# Fitting a minibinder to a RelE/ParE family toxin

Let's begin with an aspartate. It sits on a helix of our target, a type II toxin-antitoxin system RelE/ParE family toxin, and its negative charge has mixed company: an arginine and a glutamate nearby, and a valine and two prolines just beyond.

Here is the target: MIQSFGNKETEAVFKRQRTRRFGAFQKPALVKLLMLHAATRIEDLRVPPGNRLEALKGDRAGQYSIRINQQWRICFRFENGDAYDVEISDYH

And here is our starting minibinder, 64 residues long: SEQELITRISRLRQAIAARQRQLAELLAEGGGPRTVKNAAVTAELIRLFKEILADTIRELRALQ

Folding the sequences together gives this model.
């Protein structure tokens, strides 16, 4: 389950609050956040394969990402069935 | 486009099937408060996907 967010904008999407930055894809983003919130193990996120579940490297080692669309992903830590520092992030 | 809708329907069906298996596993585990909450979120997610799927199918039929 999601326990913390990396920023207020991601939390606002999860709480179904309108956001200026993410408004164009807010429903797809909420669906992915709900998948993350429902997950009890990281393997729950491998399906559907469009999630493109990835273990991150470098400065984000110890994190994972799942894809929202071509531009945006959700980055998070996952430990003992819980997700932390959940953040909608640009692929840049 | 018709092709984009066909692809989206396939992905929605995969997501539903995966979440139905996840729900079945949670229900089989038996019930601490955490497992009950996870199952409730999973069931709500399945319901949401089925609504989106039904809407997407109607949109595809309108193009045909």
């Amino acid at each position: 389950m999601i326990q913390s967010f990396g920023n207020k904008e991601t939390e606002a999407v999860f709480k179904r609050q309108r956001t200026r930055r993410f408004g164009a894809f807010q429903k797809p983003a909420l669906v992915k956040l709900l998948m993350l919130h429902a997950a009890t193990r990281i393997e729950d996120l491998r399906v559907p394969p469009g999630n493109r579940l990835e273990a991150l490297k470098g400065d984000r080692a110890g994190q994972y990402s799942i894809r929202i669309n071509q531009q945006w992903r959700i980055c998070f830590r996952f430990e003992n069935g819980d997700a932390y520092d959940v953040e909608i992030s640009d692929y840049h | 486009s018709e092709q984009e809708l066909i692809t989206r329907i396939s992905r929605l069906r995969q997501a539903i099937a995966a979440r139905q298996r996840q729900l079945a596993e949670l229900l089989a585990e038996g019930g601490g408060p955490r497992t009950v909450k996870n199952a409730a979120v999973t069931a709500e997610l399945i319901r949401l996907f089925k609504e989106i799927l039904a809407d997407t199918i109607r949109e595809l039929r309108a193009l045909q």

The aspartate is target D44. The binder's first helix runs past it and the neighbouring loops, while the second lies against the target helix bearing L34, M35, H37 and A38. Every structure here is computed, and every outcome reflects a model's rating of the predicted interface rather than a measurement.

## 1. V41L and L45Y

Our first mutant enlarges two residues on helix 2. Binder V41 rests against target H37 and A38, and binder L45 against target L34 and M35. Predicted binding by this mutant trails that of the parent sequence, meaning our best design so far, so we keep the parent.

No reliable bound arrangement emerges, which leaves us no new contacts to inspect. Crowding is plausible, but we can't assign it to either substitution.

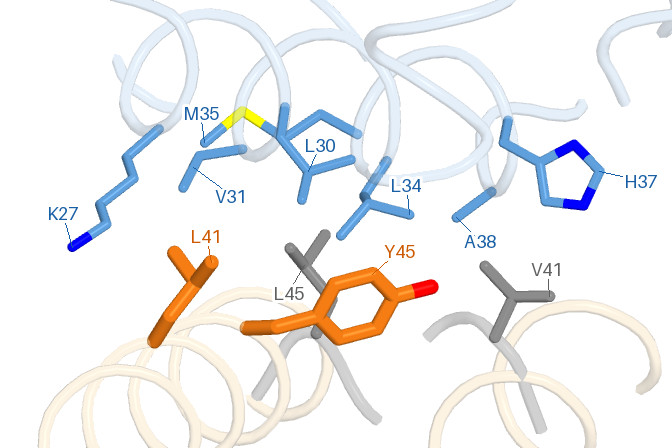
V41L and L45Y near target L34, M35, H37 and A38, with old side chains in gray, new ones in orange and target residues in blue. Each close-up shows one of several predicted models, with close polar atoms joined by dashes; a bond that most other predictions lack is treated as absent in the text.

## 2. K37Q and N38D

Earlier on that helix, K37Q removes a positive charge and N38D adds a negative one. Both original residues touch target M1, and N38 also meets target T40. This mutant should bind the target less avidly than the parent sequence, and we set it aside.

Again the binder's placement is uncertain. The shift toward negative charge may be unwelcome, but we have no contacts to confirm that.

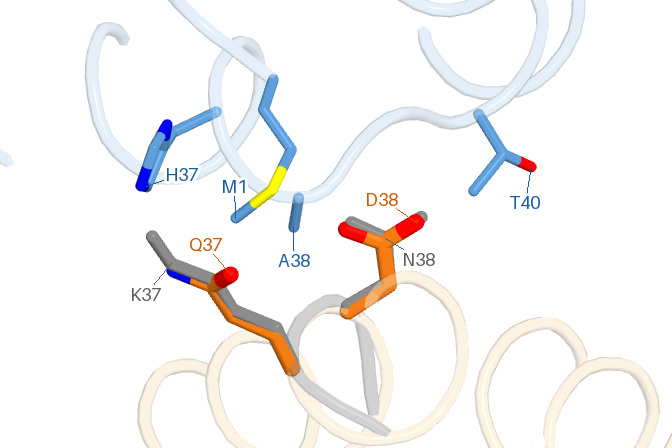
K37Q and N38D, laid onto the parent's pose, near target M1 and T40.

## 3. L45W and L48M

Now binder L45, on target L34 and M35, becomes tryptophan, and binder L48, which only grazes target V31 and L34, becomes methionine. So, this mutant versus the parent sequence: the mutant is predicted to bind more weakly, and the parent stays.

The complex can't be modelled with confidence. We might suspect the bulky tryptophan, though this pair doesn't isolate it.

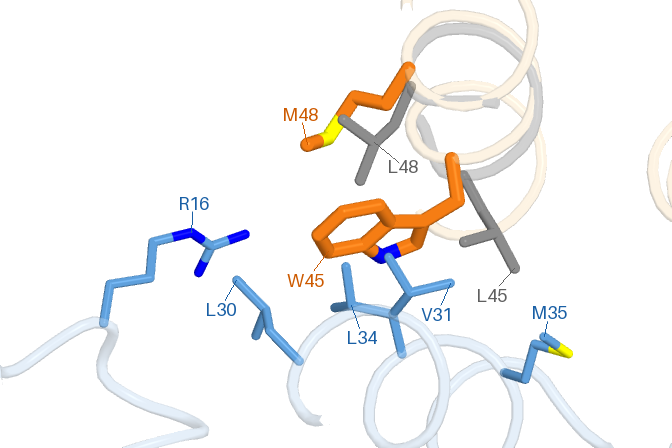
L45W and L48M, laid onto the parent's pose, near target V31, L34 and M35.

## 4. A18Y

Let's cross to helix 1, where binder A18 puts its methyl group against target V47. Introducing A18Y greatly raises the binder's predicted affinity, and this mutant becomes the parent sequence.

The tyrosine keeps the V47 contact, leans on target D44 and hydrogen bonds to it. The likely benefit is reach, since it covers more surface and offers a polar partner that alanine cannot. Meanwhile, binder Q22 trades a hydrogen bond with the target's A38 backbone for one with T40, and binder F49 leaves target V31.

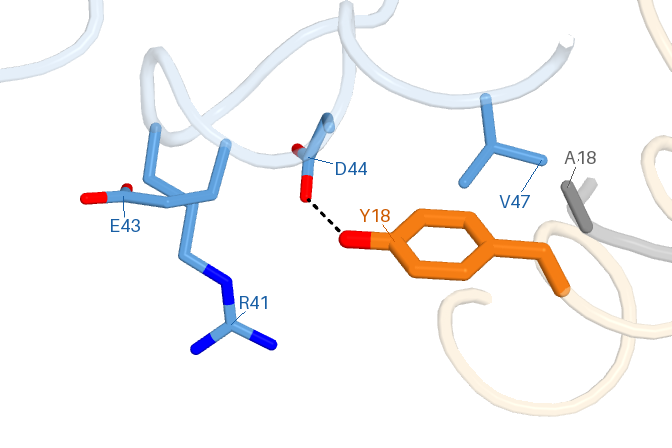
A18Y beside target D44 and V47.

## 5. L45V

What if we shorten binder L45, which touches target L34 and M35? We change it to valine. What follows for modelled binding is impairment, so leucine stays.

Valine touches target L34 and A38 but misses M35. On the other helix, binder R19 gives up its hydrogen bonds to the target backbone at D44 and V47 and finds that of M35 instead. The shorter side chain seems to let the binder settle differently.

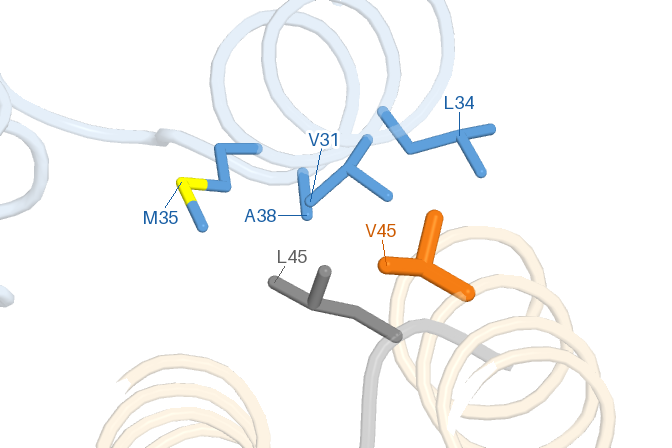
L45V among target V31, L34, M35 and A38.

## 6. R11E and Q22R

Here we alter two charges on helix 1. Binder R11, which only brushes target P48, P49 and G50, becomes glutamate. Binder Q22, hydrogen bonded to target T40 and D44, becomes arginine. The computed outcome for engagement of the target is an improvement, and both substitutions join A18Y in the parent sequence.

E11 settles on target P48 and hydrogen bonds to the G50 backbone. R22 keeps the T40 bond, lies against target R41 and D44, and forms a salt bridge with D44. These contacts apparently outweigh the nearby like charge of R41, though we can't divide the credit between the substitutions.

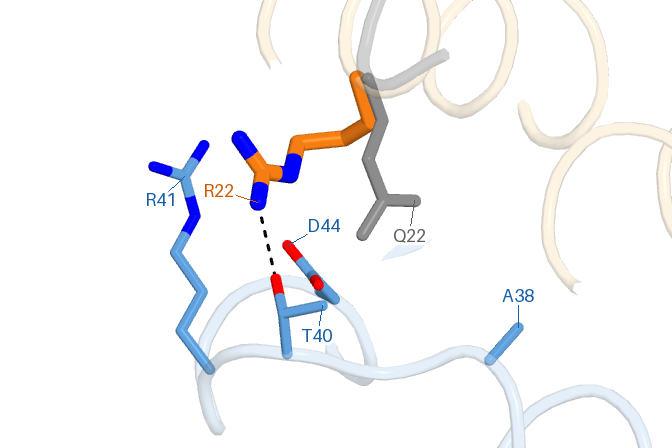
Q22R beside target T40, R41 and D44.

## 7. L26F

One turn along, binder L26 scarcely reaches target T40, and we try phenylalanine. Predicted binding by the L26F mutant resembles that of the parent sequence, which we retain.

The ring does rest on T40, but binder E25 loses its salt bridge to target R41, and binder L45 loses touch with target A38. Perhaps gains and losses cancel.

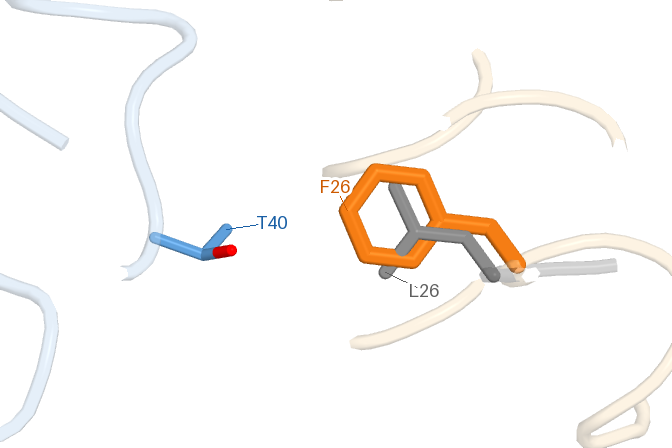
L26F next to target T40.

## 8. R22Y

Next, tyrosine replaces binder R22, which engages target T40, R41 and D44. The R22Y mutant is expected to bind less avidly than the parent sequence, so arginine remains.

Tyrosine hydrogen bonds to T40 and packs against it, but the contacts with R41 and D44 disappear, as does binder E25's salt bridge. A rigid, neutral ring probably spans this charged patch less well than a flexible arginine.

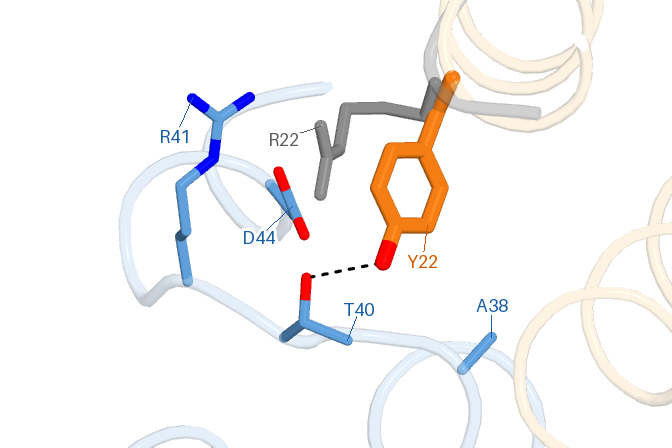
R22Y near target T40, R41 and D44.

## 9. L45W

Now we take L45W alone. In the current parent sequence, this leucine nestles against target L34, M35 and A38. So, tryptophan versus leucine: the mutant binds more weakly in the prediction, and we leave it behind.

Locally, tryptophan keeps those neighbours and even adds a hydrogen bond to the L34 backbone. But binder A15 leaves target P48, and binder R19 again loses the backbone of target D44 and V47. With valine and tryptophan both disturbing helix 1, I infer that position 45 helps set how the whole binder sits.

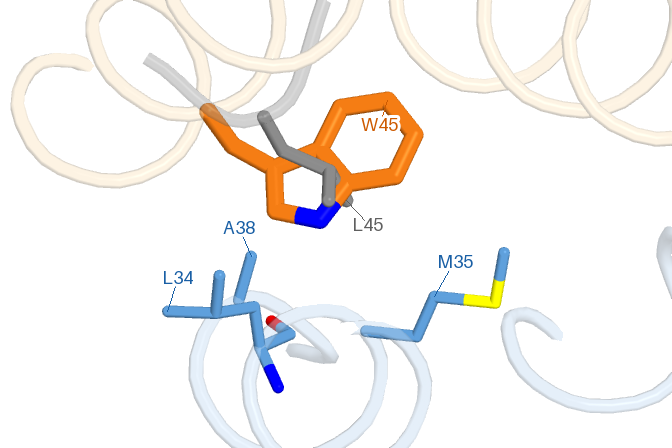
L45W against target L34, M35 and A38.

## 10. I52L

Farther along helix 2, binder I52 now touches target V31. Introducing I52L keeps the predicted affinity about where it is, and the parent sequence stands.

Leucine touches V31 too. This hydrophobic contact seems indifferent to where the side chain branches.

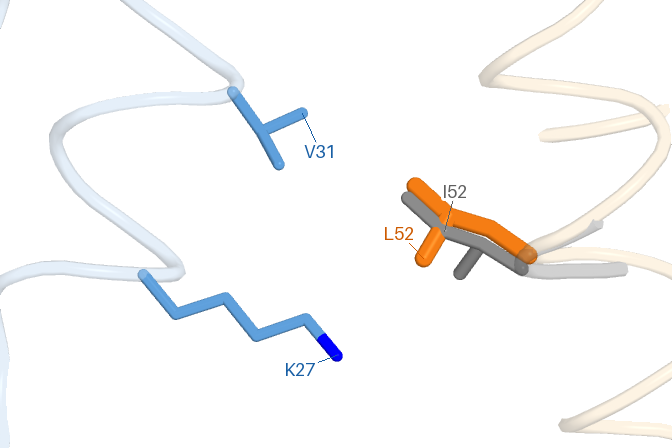
I52L near target K27 and V31.

## 11. Y18H

Back to binder Y18, which covers target D44 and V47 and hydrogen bonds to D44. We change it to histidine. What follows for computed binding is no net effect, and we keep tyrosine.

Histidine reproduces those contacts, which suggests that a smaller polar ring can do the job. Notice that binder R22 loses its salt bridge to D44 at no evident cost.

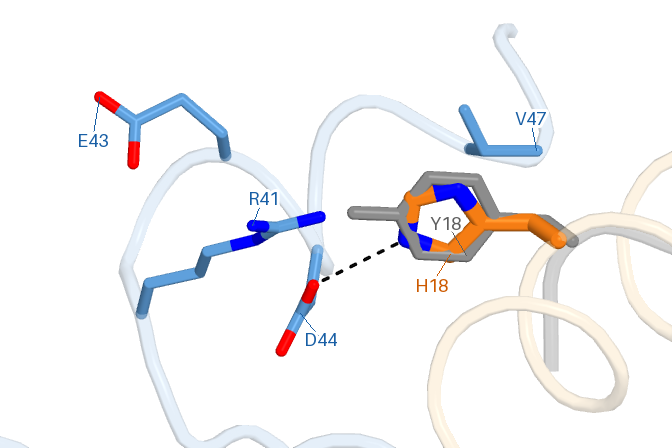
Y18H beside target D44 and V47.

## 12. E51I

Binder E51, on helix 2, makes no lasting contact with the target, and here it becomes isoleucine. The predicted outcome for engagement is essentially no change, so the parent sequence carries on.

Isoleucine finds no steady partner either, presumably because this position lies outside the interface.

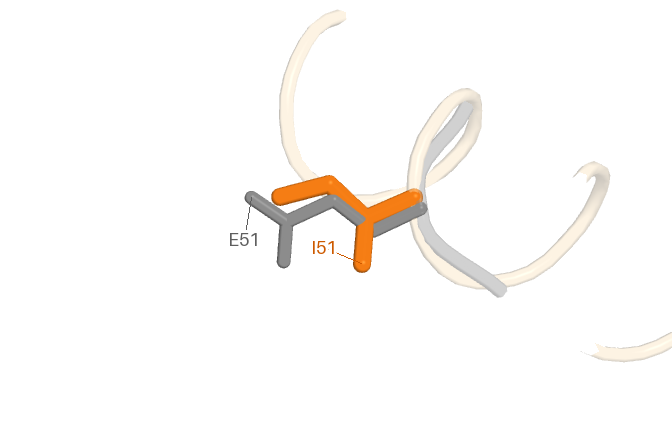
E51I, with no target residue close enough to be drawn.

## 13. Y18E and R22L

This mutant puts glutamate at binder position 18 and leucine at 22. In the parent sequence both positions engage target D44, with Y18 also on target V47, and R22 on target T40 and R41. Modelled binding by the mutant falls far behind that of the parent, and neither substitution is kept.

E18 retains only V47, while L22 merely rests against D44. Neither makes a polar bond to the aspartate, and the glutamate may repel it. That is a likely explanation, though each substitution's share is unknown.

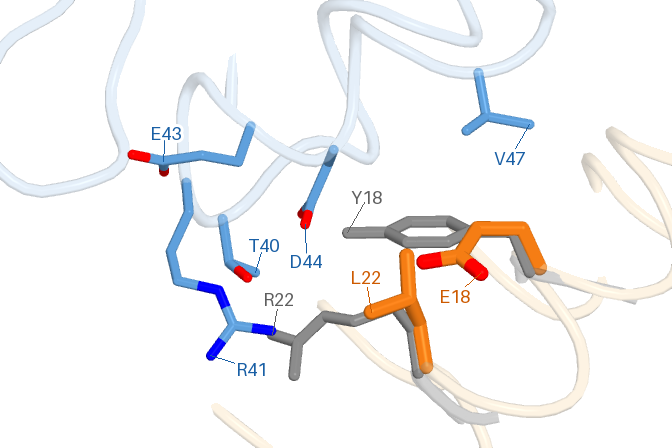
Y18E and R22L around target T40, R41, D44 and V47.

## 14. R34K

At the start of helix 2, binder R34 forms a salt bridge with target D82 and a hydrogen bond with the target's N80 backbone. The R34K mutant should bind much as the parent sequence does, and we stay with arginine.

Lysine preserves the salt bridge without the backbone bond, so positive charge may be enough here.

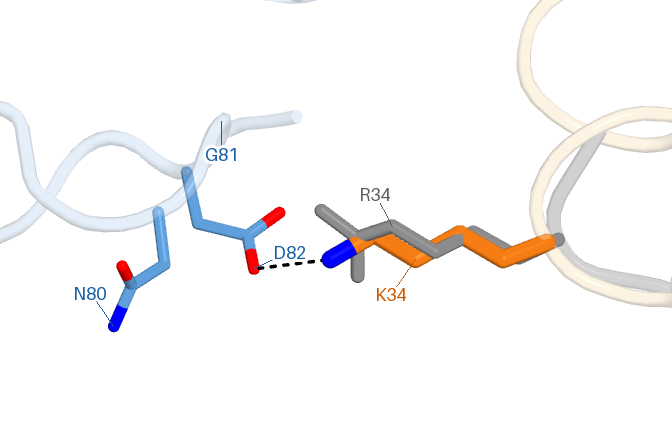
R34K near target N80, G81 and D82.

## 15. Y18Q and V41M

Now glutamine replaces binder Y18, on target D44 and V47, while methionine replaces binder V41, on target H37 and A38. So, this mutant versus the parent sequence: they are predicted to bind about equally, and the parent stays.

Glutamine still hydrogen bonds to D44 and touches V47, although binder R22's salt bridge goes. Methionine keeps valine's partners and adds target M1. This fits the idea that position 18 needs a hydrogen bond donor, but the substitutions could be offsetting each other.

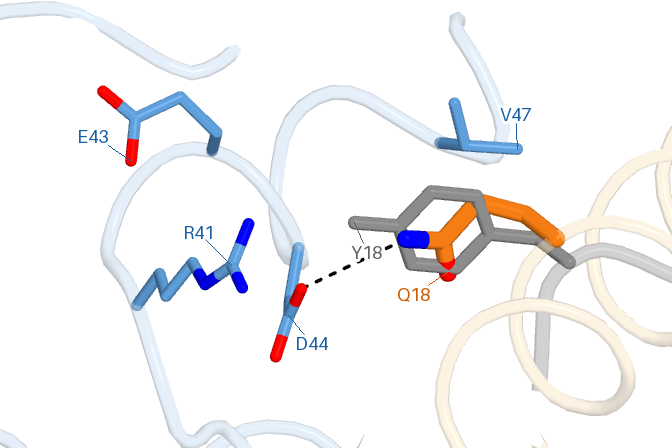
Y18Q beside target D44 and V47.

## 16. K37Q

Here is K37Q on its own, at a binder lysine that lies against target M1. Introducing it leaves the expected affinity about level, and the parent sequence is unchanged.

Glutamine lies against M1 as well, so the charge seems dispensable. That casts suspicion on N38D in our second mutant, although the surrounding sequence now differs.

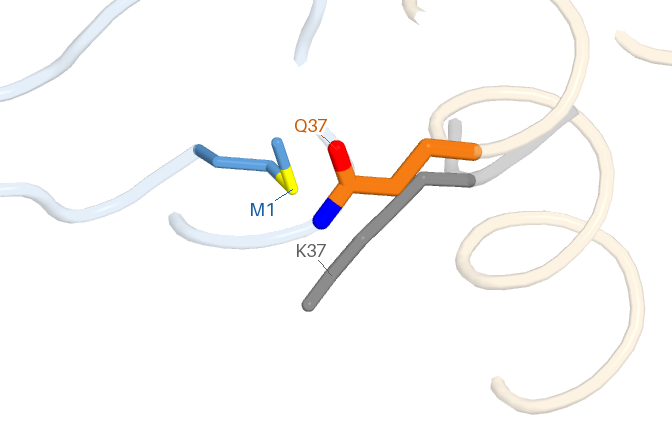
K37Q next to target M1.

## What this target wants

Our best design carries R11E, A18Y and Q22R. Its interface is modelled with confidence, and it is predicted to bind far better than the start.

Here is its sequence: SEQELITRISELRQAIAYRQRRLAELLAEGGGPRTVKNAAVTAELIRLFKEILADTIRELRALQ

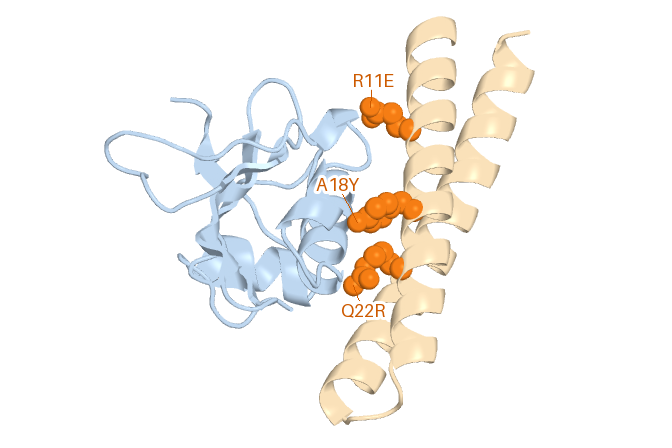
The whole final complex, with the target in pale blue, the binder in pale orange and the side chains changed by R11E, A18Y and Q22R as orange spheres.

So, what should you take away? On helix 1, the predictions favor polar partners for target D44. Binder position 18 wants a side chain that hydrogen bonds to it while touching target V47: tyrosine or histidine, and possibly glutamine. Position 22 favors arginine, although its salt bridge alone doesn't seem to explain the preference. Binder R19 holds the target backbone nearby, and binder A15 and E11 meet target P48, with E11's own contribution untested.

On helix 2, the predictions favor leucine at 45, against target L34, M35 and A38, with hydrophobic neighbours at binder positions 41, 49 and 52. The edges are more forgiving, accepting lysine at 34, glutamine at 37 and leucine at 52.

They argue against shrinking position 45 to valine or giving it a large aromatic ring, and, more tentatively, against aspartate at 38. Above all, they argue against stripping positions 18 and 22 together of their polar bonds to target D44.